# Mutating a nanobody against bacterial MutS

The surface this nanobody covers on MutS, a bacterial DNA mismatch repair protein, consists mainly of a short strand and a neighbouring helix. The strand offers backbone hydrogen bonds, while the helix mixes small hydrophobic side chains with charged ones.

Target sequence, possibly a single domain: MSDKRDTRDGSATHESAGDEPVQIPINGELDLHTFLPRETARVIDAYIDACLERDIRTVRIIHGKGTGALRETVHAHLRKHPCVESFRLGDETSGGWGATLARLKKV

Starting nanobody: QLQLVESGGGLVQAGGSLRLSCTASGSYDSMGWFRQGPGKEREFVAYIYSVSGGIYYADSVKGRFTISRDNAKNTLYLQMNSLKSEDTAVYYCAADKFPGGWLTIVWGKGTRVTVSS

Structure prediction before any mutation:
Amino acid sequence: MSDKRDTRDGSATHESAGDEPVQIPINGELDLHTFLPRETARVIDAYIDACLERDIRTVRIIHGKGTGALRETVHAHLRKHPCVESFRLGDETSGGWGATLARLKKV
Amino acid sequence: QLQLVESGGGLVQAGGSLRLSCTASGSYDSMGWFRQGPGKEREFVAYIYSVSGGIYYADSVKGRFTISRDNAKNTLYLQMNSLKSEDTAVYYCAADKFPGGWLTIVWGKGTRVTVSS
């Protein structure tokens, strides 16, 4: 997985994040490590919408292994998201770590 | 030129109404409103998703707030009725755009709403 960011180079987390544009590639993979926890719901919603626009129906959300707090926040959000069909931990079947695979509804 | 300009904030009595506006300097795909109360984190208020077409509200504002979009004016609105002191916050407009395989997420500078009891 080549999406790991150094804090020096990938300082996308920004105290004035409400003022600065954020750009994320729409490739089906969303790395949450560089965002503040309170931004998680907003970023996931925006990314899902962008993926659906490009007919990308499987999204890999990278939240890390940690204590599991971010994972549970992500899962709680995905569970109630109207465009999410289902989701599961990615590393249960493939050896990937700290990611959730979300399947999106066809629109 | 990814800019959002909010307006319509002000001081209003509890039970009153305000209409917030957010004008975008270019085209956007999805738009919504967030707010940040004193000493609190920024929280979701209402959003319009471009692809699904869905309109969603935070539980705390359902039935009182209405979000709408005028694409001809490139403007997002938030009609706020039955205002409570808990609605006191800086209200931020947010927009998403999907150009060329990239998601761009833009925030406005905010407009202050104060609800007096």

Numbering is sequential along each chain and follows no antibody scheme. All structures and shifts in binding come from computation, with no measurement to confirm them. Each variant is compared with the incumbent, the best design so far.

## Tyr49Lys

Q: What happens when the binder's Tyr49, at the start of CDR2, becomes lysine?

A: The variant is predicted to bind more weakly. Tyrosine rests against target Asp45 and Asp49, whereas the lysine variant cannot be placed reliably. A positive charge might seem to suit these acids, but it apparently cannot replace the ring's packing.

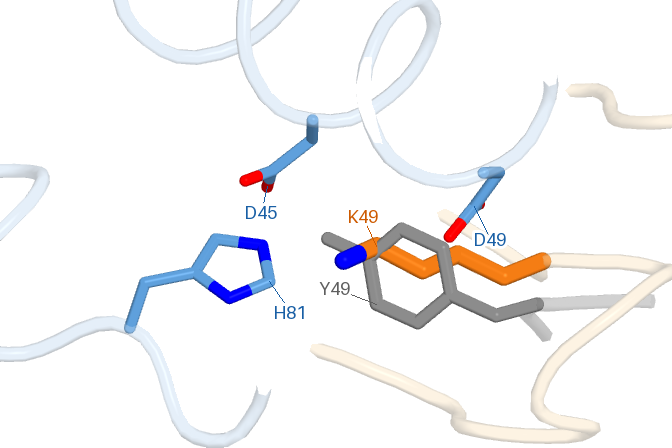
Tyr49Lys near target Asp45, Asp49 and His81, with the old side chain gray, the new one orange and target residues blue. Dashes in these pictures mark polar contacts in a single prediction; only those that persist from model to model count as bonds in the text.

## Gly100Tyr

Q: How does Gly100Tyr, in the binder's CDR3, fare?

A: Predicted binding is about the same, so glycine stays. It only grazes target Arg54, and tyrosine finds no lasting partner, which suggests that the added ring has little to engage.

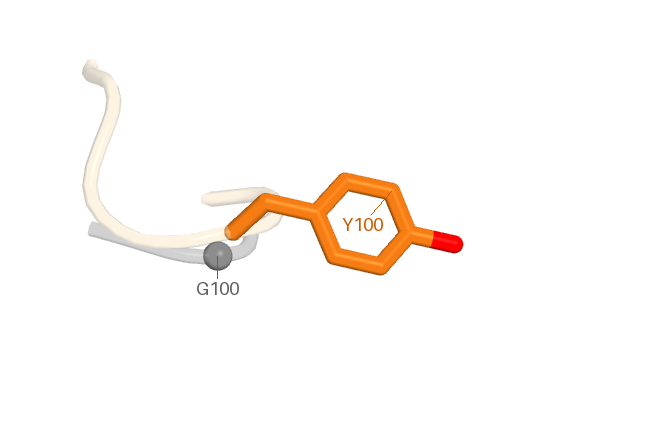
Gly100Tyr, with no target residue near enough to draw.

## Leu103Val

Q: What does Leu103Val do in the same loop?

A: Weaker binding is predicted. Leucine makes a backbone hydrogen bond with target Ile24 and nestles among target Ile24, Ile26, Ala46, Tyr47 and Ala50. The valine variant has no dependable pose, perhaps because its shorter side chain cannot span strand and helix.

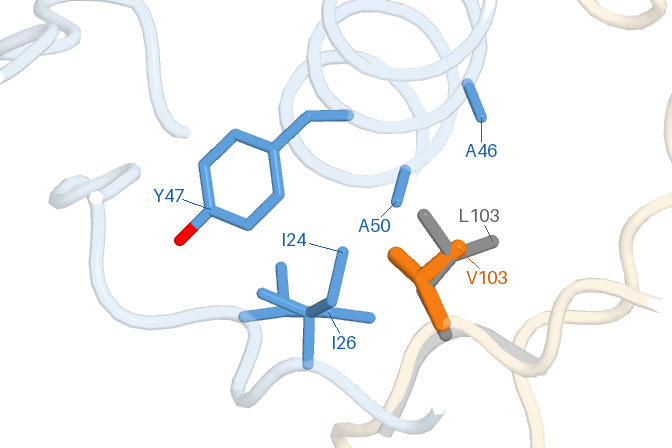
Leu103Val among target Ile24, Ile26, Ala46, Tyr47 and Ala50.

## Ile105Met

Q: What follows from Ile105Met, further along CDR3?

A: This variant is predicted to bind more tightly and becomes the incumbent. Both residues form a backbone hydrogen bond with target Val22. Isoleucine leans on target Ala46, while methionine reaches target Val22, Arg42 and Val43. Its flexible, unbranched chain probably fits better between strand and helix.

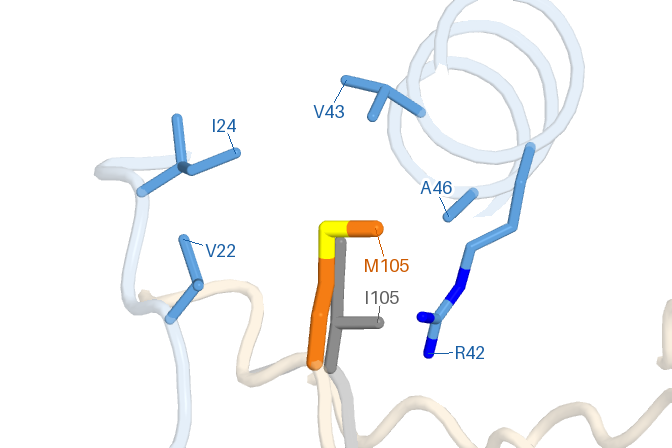
Ile105Met with target Val22, Ile24, Arg42, Val43 and Ala46.

## Gly101Asp

Q: With Met105 in place, what does Gly101Asp do in CDR3?

A: It leaves predicted binding essentially unchanged and is not kept. The backbone hydrogen bond to target Ile26 survives, and binder Phe98 and Gly100 gain backbone hydrogen bonds to target Arg54, without evident net benefit.

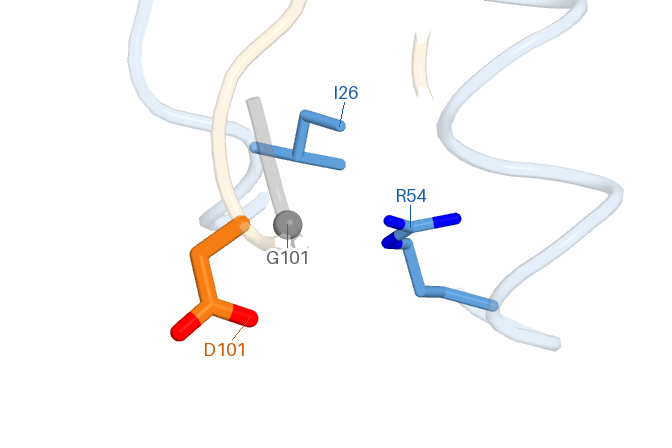
Gly101Asp beside target Ile26 and Arg54.

## Leu103Tyr

Q: How does the binder respond to Leu103Tyr?

A: It is predicted to bind far more weakly. Leucine's contacts with the target strand and helix give way to an uncertain pose. The hydrophobic pocket between them is probably too small for a ring tipped with a hydroxyl.

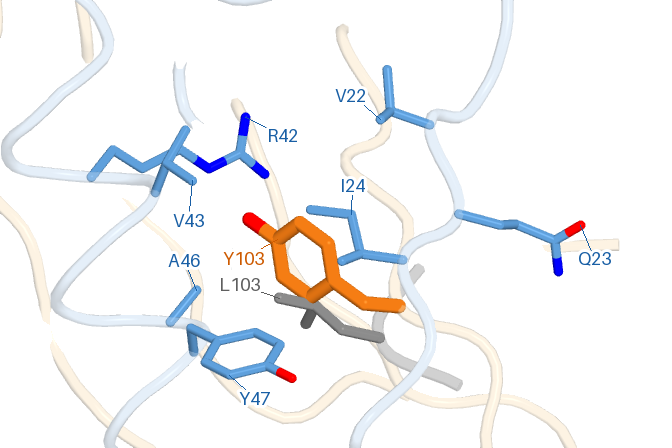
Leu103Tyr laid onto the incumbent's pose, near target Val22, Ile24, Val43, Ala46 and Tyr47.

## Gly101Phe

Q: What if the binder's Gly101 becomes phenylalanine?

A: Much weaker binding is expected. Glycine pairs its backbone with target Ile26, but with phenylalanine no convincing complex emerges. The bulky ring may disturb the loop shape that allows this pairing.

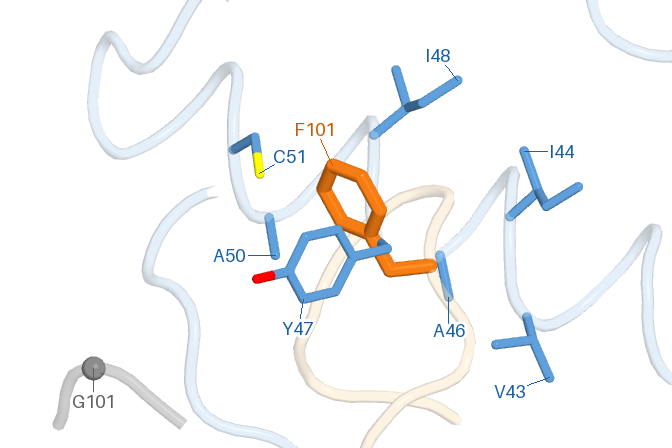
Gly101Phe overlaid on the incumbent's pose, with target residues including Val43, Ala46, Tyr47 and Ala50.

## Ala94Glu

Q: What is the effect of Ala94Glu, at the base of CDR3?

A: The nanobody is predicted to bind more weakly. Alanine just brushes target Arg42, and glutamate forms no stable contact despite its complementary charge. Binder Ala95 and Val106 lose their backbone hydrogen bonds to that arginine, and Val106 leaves target Pro21. The larger side chain seems to upset its neighbours.

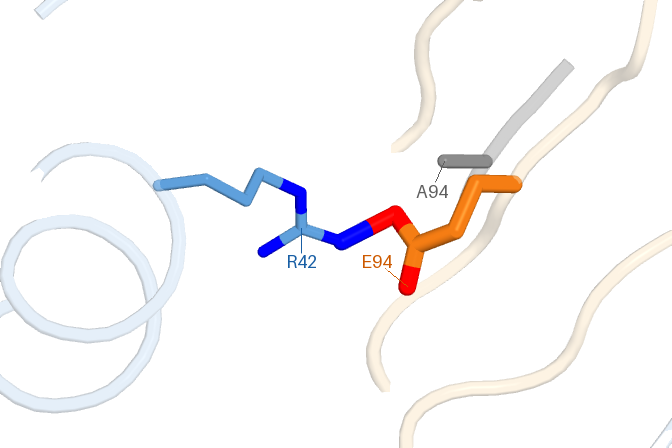
Ala94Glu beside target Arg42.

## Met105Phe

Q: How does Met105Phe compare with the incumbent?

A: The prediction is for far weaker binding. Methionine fits against target Val22, Arg42 and Val43, while the phenylalanine variant finds no reliable placement. Hydrophobicity alone seems insufficient, since a rigid ring cannot bend as methionine does.

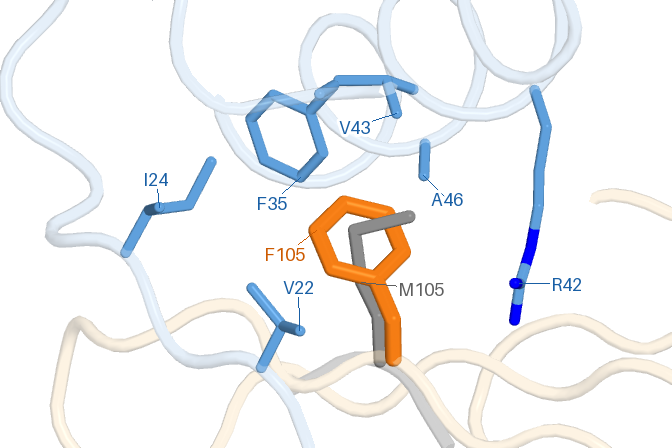
Met105Phe with target Val22, Ile24, Phe35, Arg42, Val43 and Ala46.

## Met105Asp

Q: What does Met105Asp do at the same position?

A: This variant is also predicted to bind far more weakly. No credible pose replaces methionine's packing and its backbone bond to target Val22. Aspartate could in principle pair with target Arg42, but it is short and probably costly to bury beside valines.

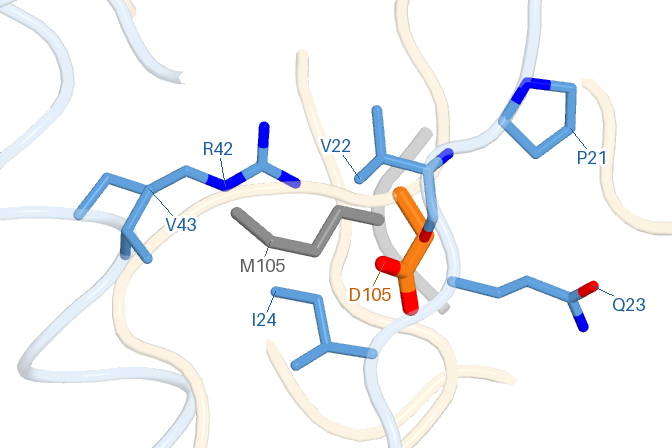
Met105Asp laid onto the incumbent's pose, near target Val22, Ile24, Arg42 and Val43.

## Tyr49His

Q: What comes of Tyr49His in CDR2?

A: Binding is predicted to weaken. In the incumbent, tyrosine hydrogen bonds to target Asp45 and lies against both Asp45 and Asp49. Histidine keeps Asp49 and meets target His81 and Cys83, but loses Asp45. Binder Tyr47 now touches Asp45, apparently without making up for the lost bond.

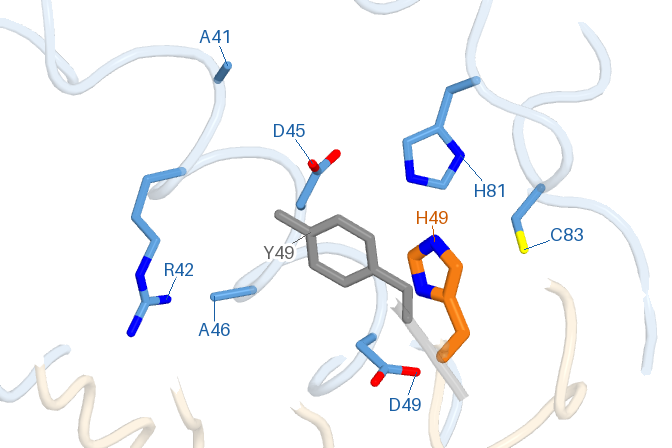
Tyr49His with target residues including Asp45, Asp49, His81 and Cys83.

## Leu103Ser

Q: How does the binder fare with Leu103Ser?

A: It is predicted to bind much more weakly, and its pose becomes uncertain. Small, polar serine would presumably leave empty the space that leucine fills between target Ile24, Ile26 and the helix.

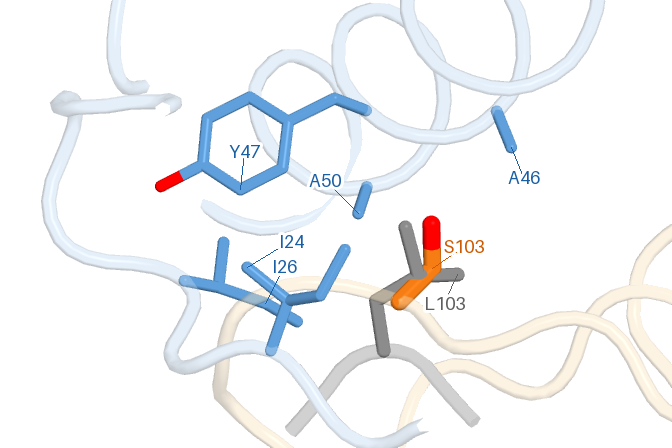
Leu103Ser overlaid on the incumbent's pose, among target Ile24, Ile26, Ala46, Tyr47 and Ala50.

## Ser52His

Q: What does Ser52His change in CDR2?

A: The variant is predicted to bind far more tightly, so His52 joins Met105 in the incumbent. Serine scarcely reaches target Asp49 and Cys83, whereas histidine settles against Cys83. Its ring plausibly fills unused space, although binder Asp96 loses its packing on target Ala46. These contacts only partly explain so large a gain.

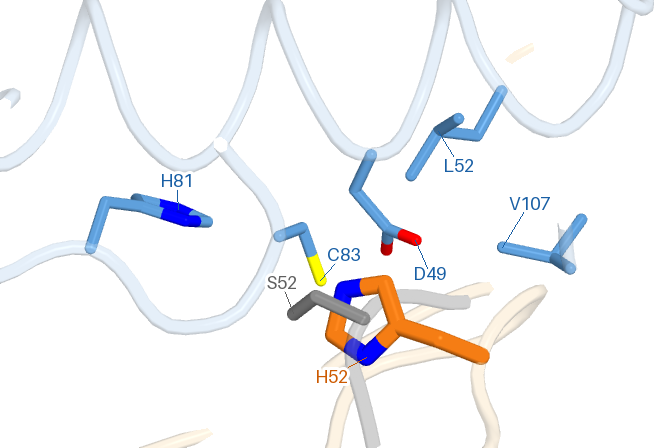
Ser52His near target Asp49, Leu52, His81, Cys83 and Val107.

## Val51Lys

Q: What happens next door with Val51Lys?

A: Far weaker binding is predicted. Valine touches target Leu52, Glu53 and Val107 and makes a backbone hydrogen bond to target Asp49. Lysine retains only Glu53. Binder Ser50 also loses its backbone bond to Asp49, and binder Tyr49 trades target Asp45 for Cys83. A long, charged chain on this largely hydrophobic patch seems to displace the loop.

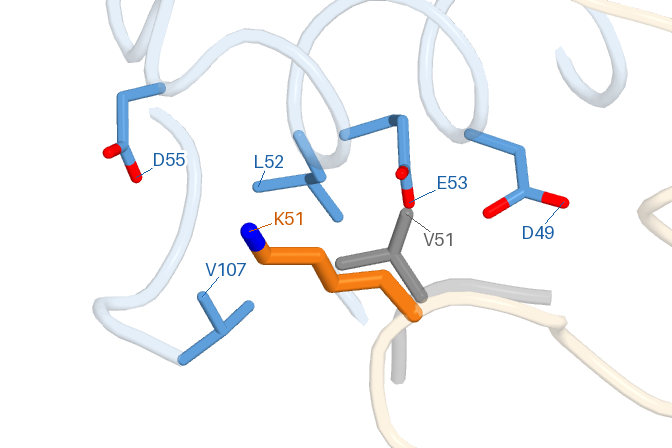
Val51Lys with target Asp49, Leu52, Glu53, Asp55 and Val107.

## Trp102Ile

Q: What is the result of Trp102Ile in CDR3?

A: Tighter binding is predicted, and the mutation is carried forward. Tryptophan lies across target Gln23, Ile24 and Pro25, while isoleucine keeps Gln23 and Pro25. Elsewhere, the binder's own Arg42 gains contact with target Ala17. Beta-branched isoleucine may favor the extended backbone that pairs with the target strand, though the contacts do not establish this.

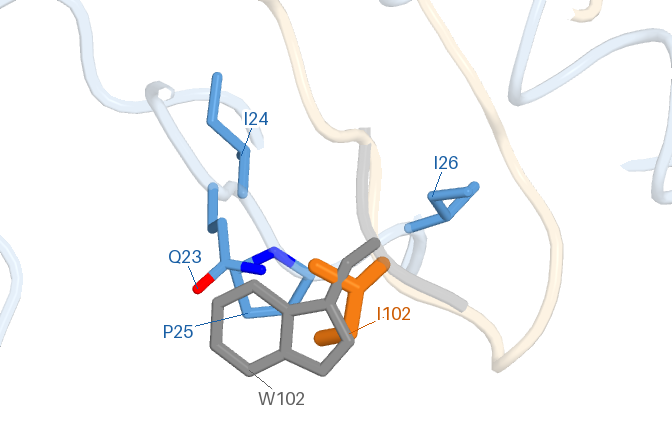
Trp102Ile along target Gln23, Ile24, Pro25 and Ile26.

## Tyr56Ala

Q: How does Tyr56Ala, at the far end of CDR2, turn out?

A: The variant is predicted to bind far more weakly. Tyrosine rests on target Pro82, and alanine holds no consistent contact. Binder Ser50 and Val51 gain contacts with target Asp49, but these apparently cannot replace the favorable packing of an aromatic ring on proline.

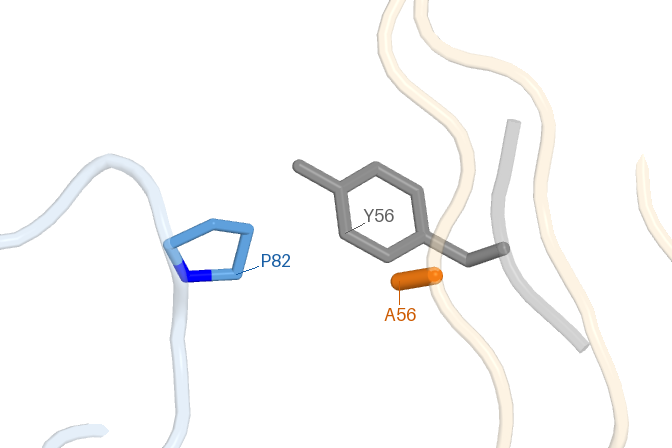
Tyr56Ala beside target Pro82.

## Gly101Asp with His52 and Ile102

Q: What does Gly101Asp do now that the incumbent also carries His52 and Ile102?

A: This time, much weaker binding is predicted. Aspartate keeps the backbone bond to target Ile26 and adds a salt bridge to target Arg54, while binder Ser30 and Val51 gain contacts with target Asp49. However, binder Leu103 loses target Ala50, and binder Arg42 leaves target Ala17 and sits near the like-charged target Arg38. These shifts may outweigh the salt bridge, so a mutation's effect appears to depend on its background.

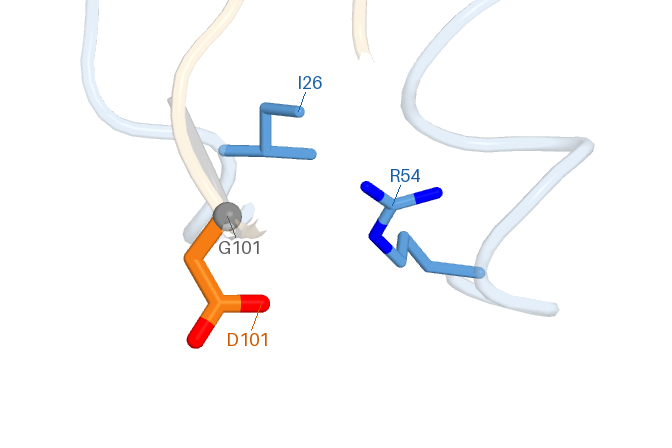
Gly101Asp in the later incumbent, beside target Ile26 and Arg54.

## Leu103Arg

Q: What follows when the binder's Leu103 becomes arginine?

A: The nanobody is predicted to bind far more weakly. Leucine's fit among target Ile24, Ile26, Ala46, Tyr47 and Ala50 gives way to no trustworthy pose. Arginine is probably too long and too polar for this pocket.

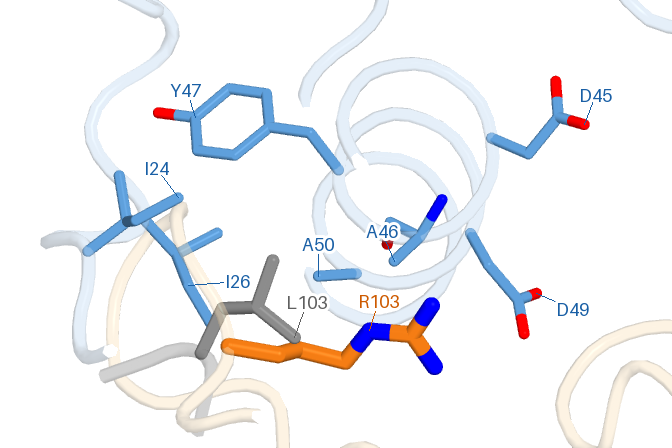
Leu103Arg laid onto the incumbent's pose, near target Ile24, Ile26, Ala46, Tyr47 and Asp49.

## What this target wants

The best design overall carries Ser52His, Trp102Ile and Ile105Met. It is predicted to bind far more tightly than the start, with a confidently modelled interface.

Final nanobody: QLQLVESGGGLVQAGGSLRLSCTASGSYDSMGWFRQGPGKEREFVAYIYSVHGGIYYADSVKGRFTISRDNAKNTLYLQMNSLKSEDTAVYYCAADKFPGGILTMVWGKGTRVTVSS

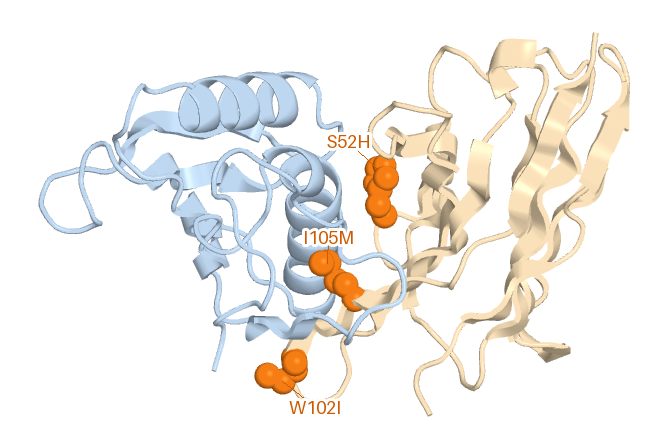
The final complex, with the target pale blue, the binder pale orange and the mutated side chains as orange spheres.

The predictions favor a CDR3 whose positions 101, 103 and 105 pair through their backbones with target Ile26, Ile24 and Val22. On the binder, leucine suits the pocket at 103 better than any alternative tried, and flexible methionine does best at 105. Isoleucine is preferred to tryptophan at 102, and glycine is safest at 101. A small residue at 94 appears to preserve the bonds around target Arg42, which also forms a salt bridge with binder Asp96.

In the binder's CDR2, the predictions favor tyrosine at 49 against target Asp45 and Asp49, compact valine at 51 against target Leu52 and Val107, histidine at 52 on target Cys83, and tyrosine at 56 on target Pro82.

They disfavor aromatic bulk at binder positions 101, 103 and 105, a smaller side chain at 103 or 56, and charge at 103 or 105. Opposite charges nearby are a poor guide here: lysine at 49 or 51 and glutamate at 94 all weaken predicted binding.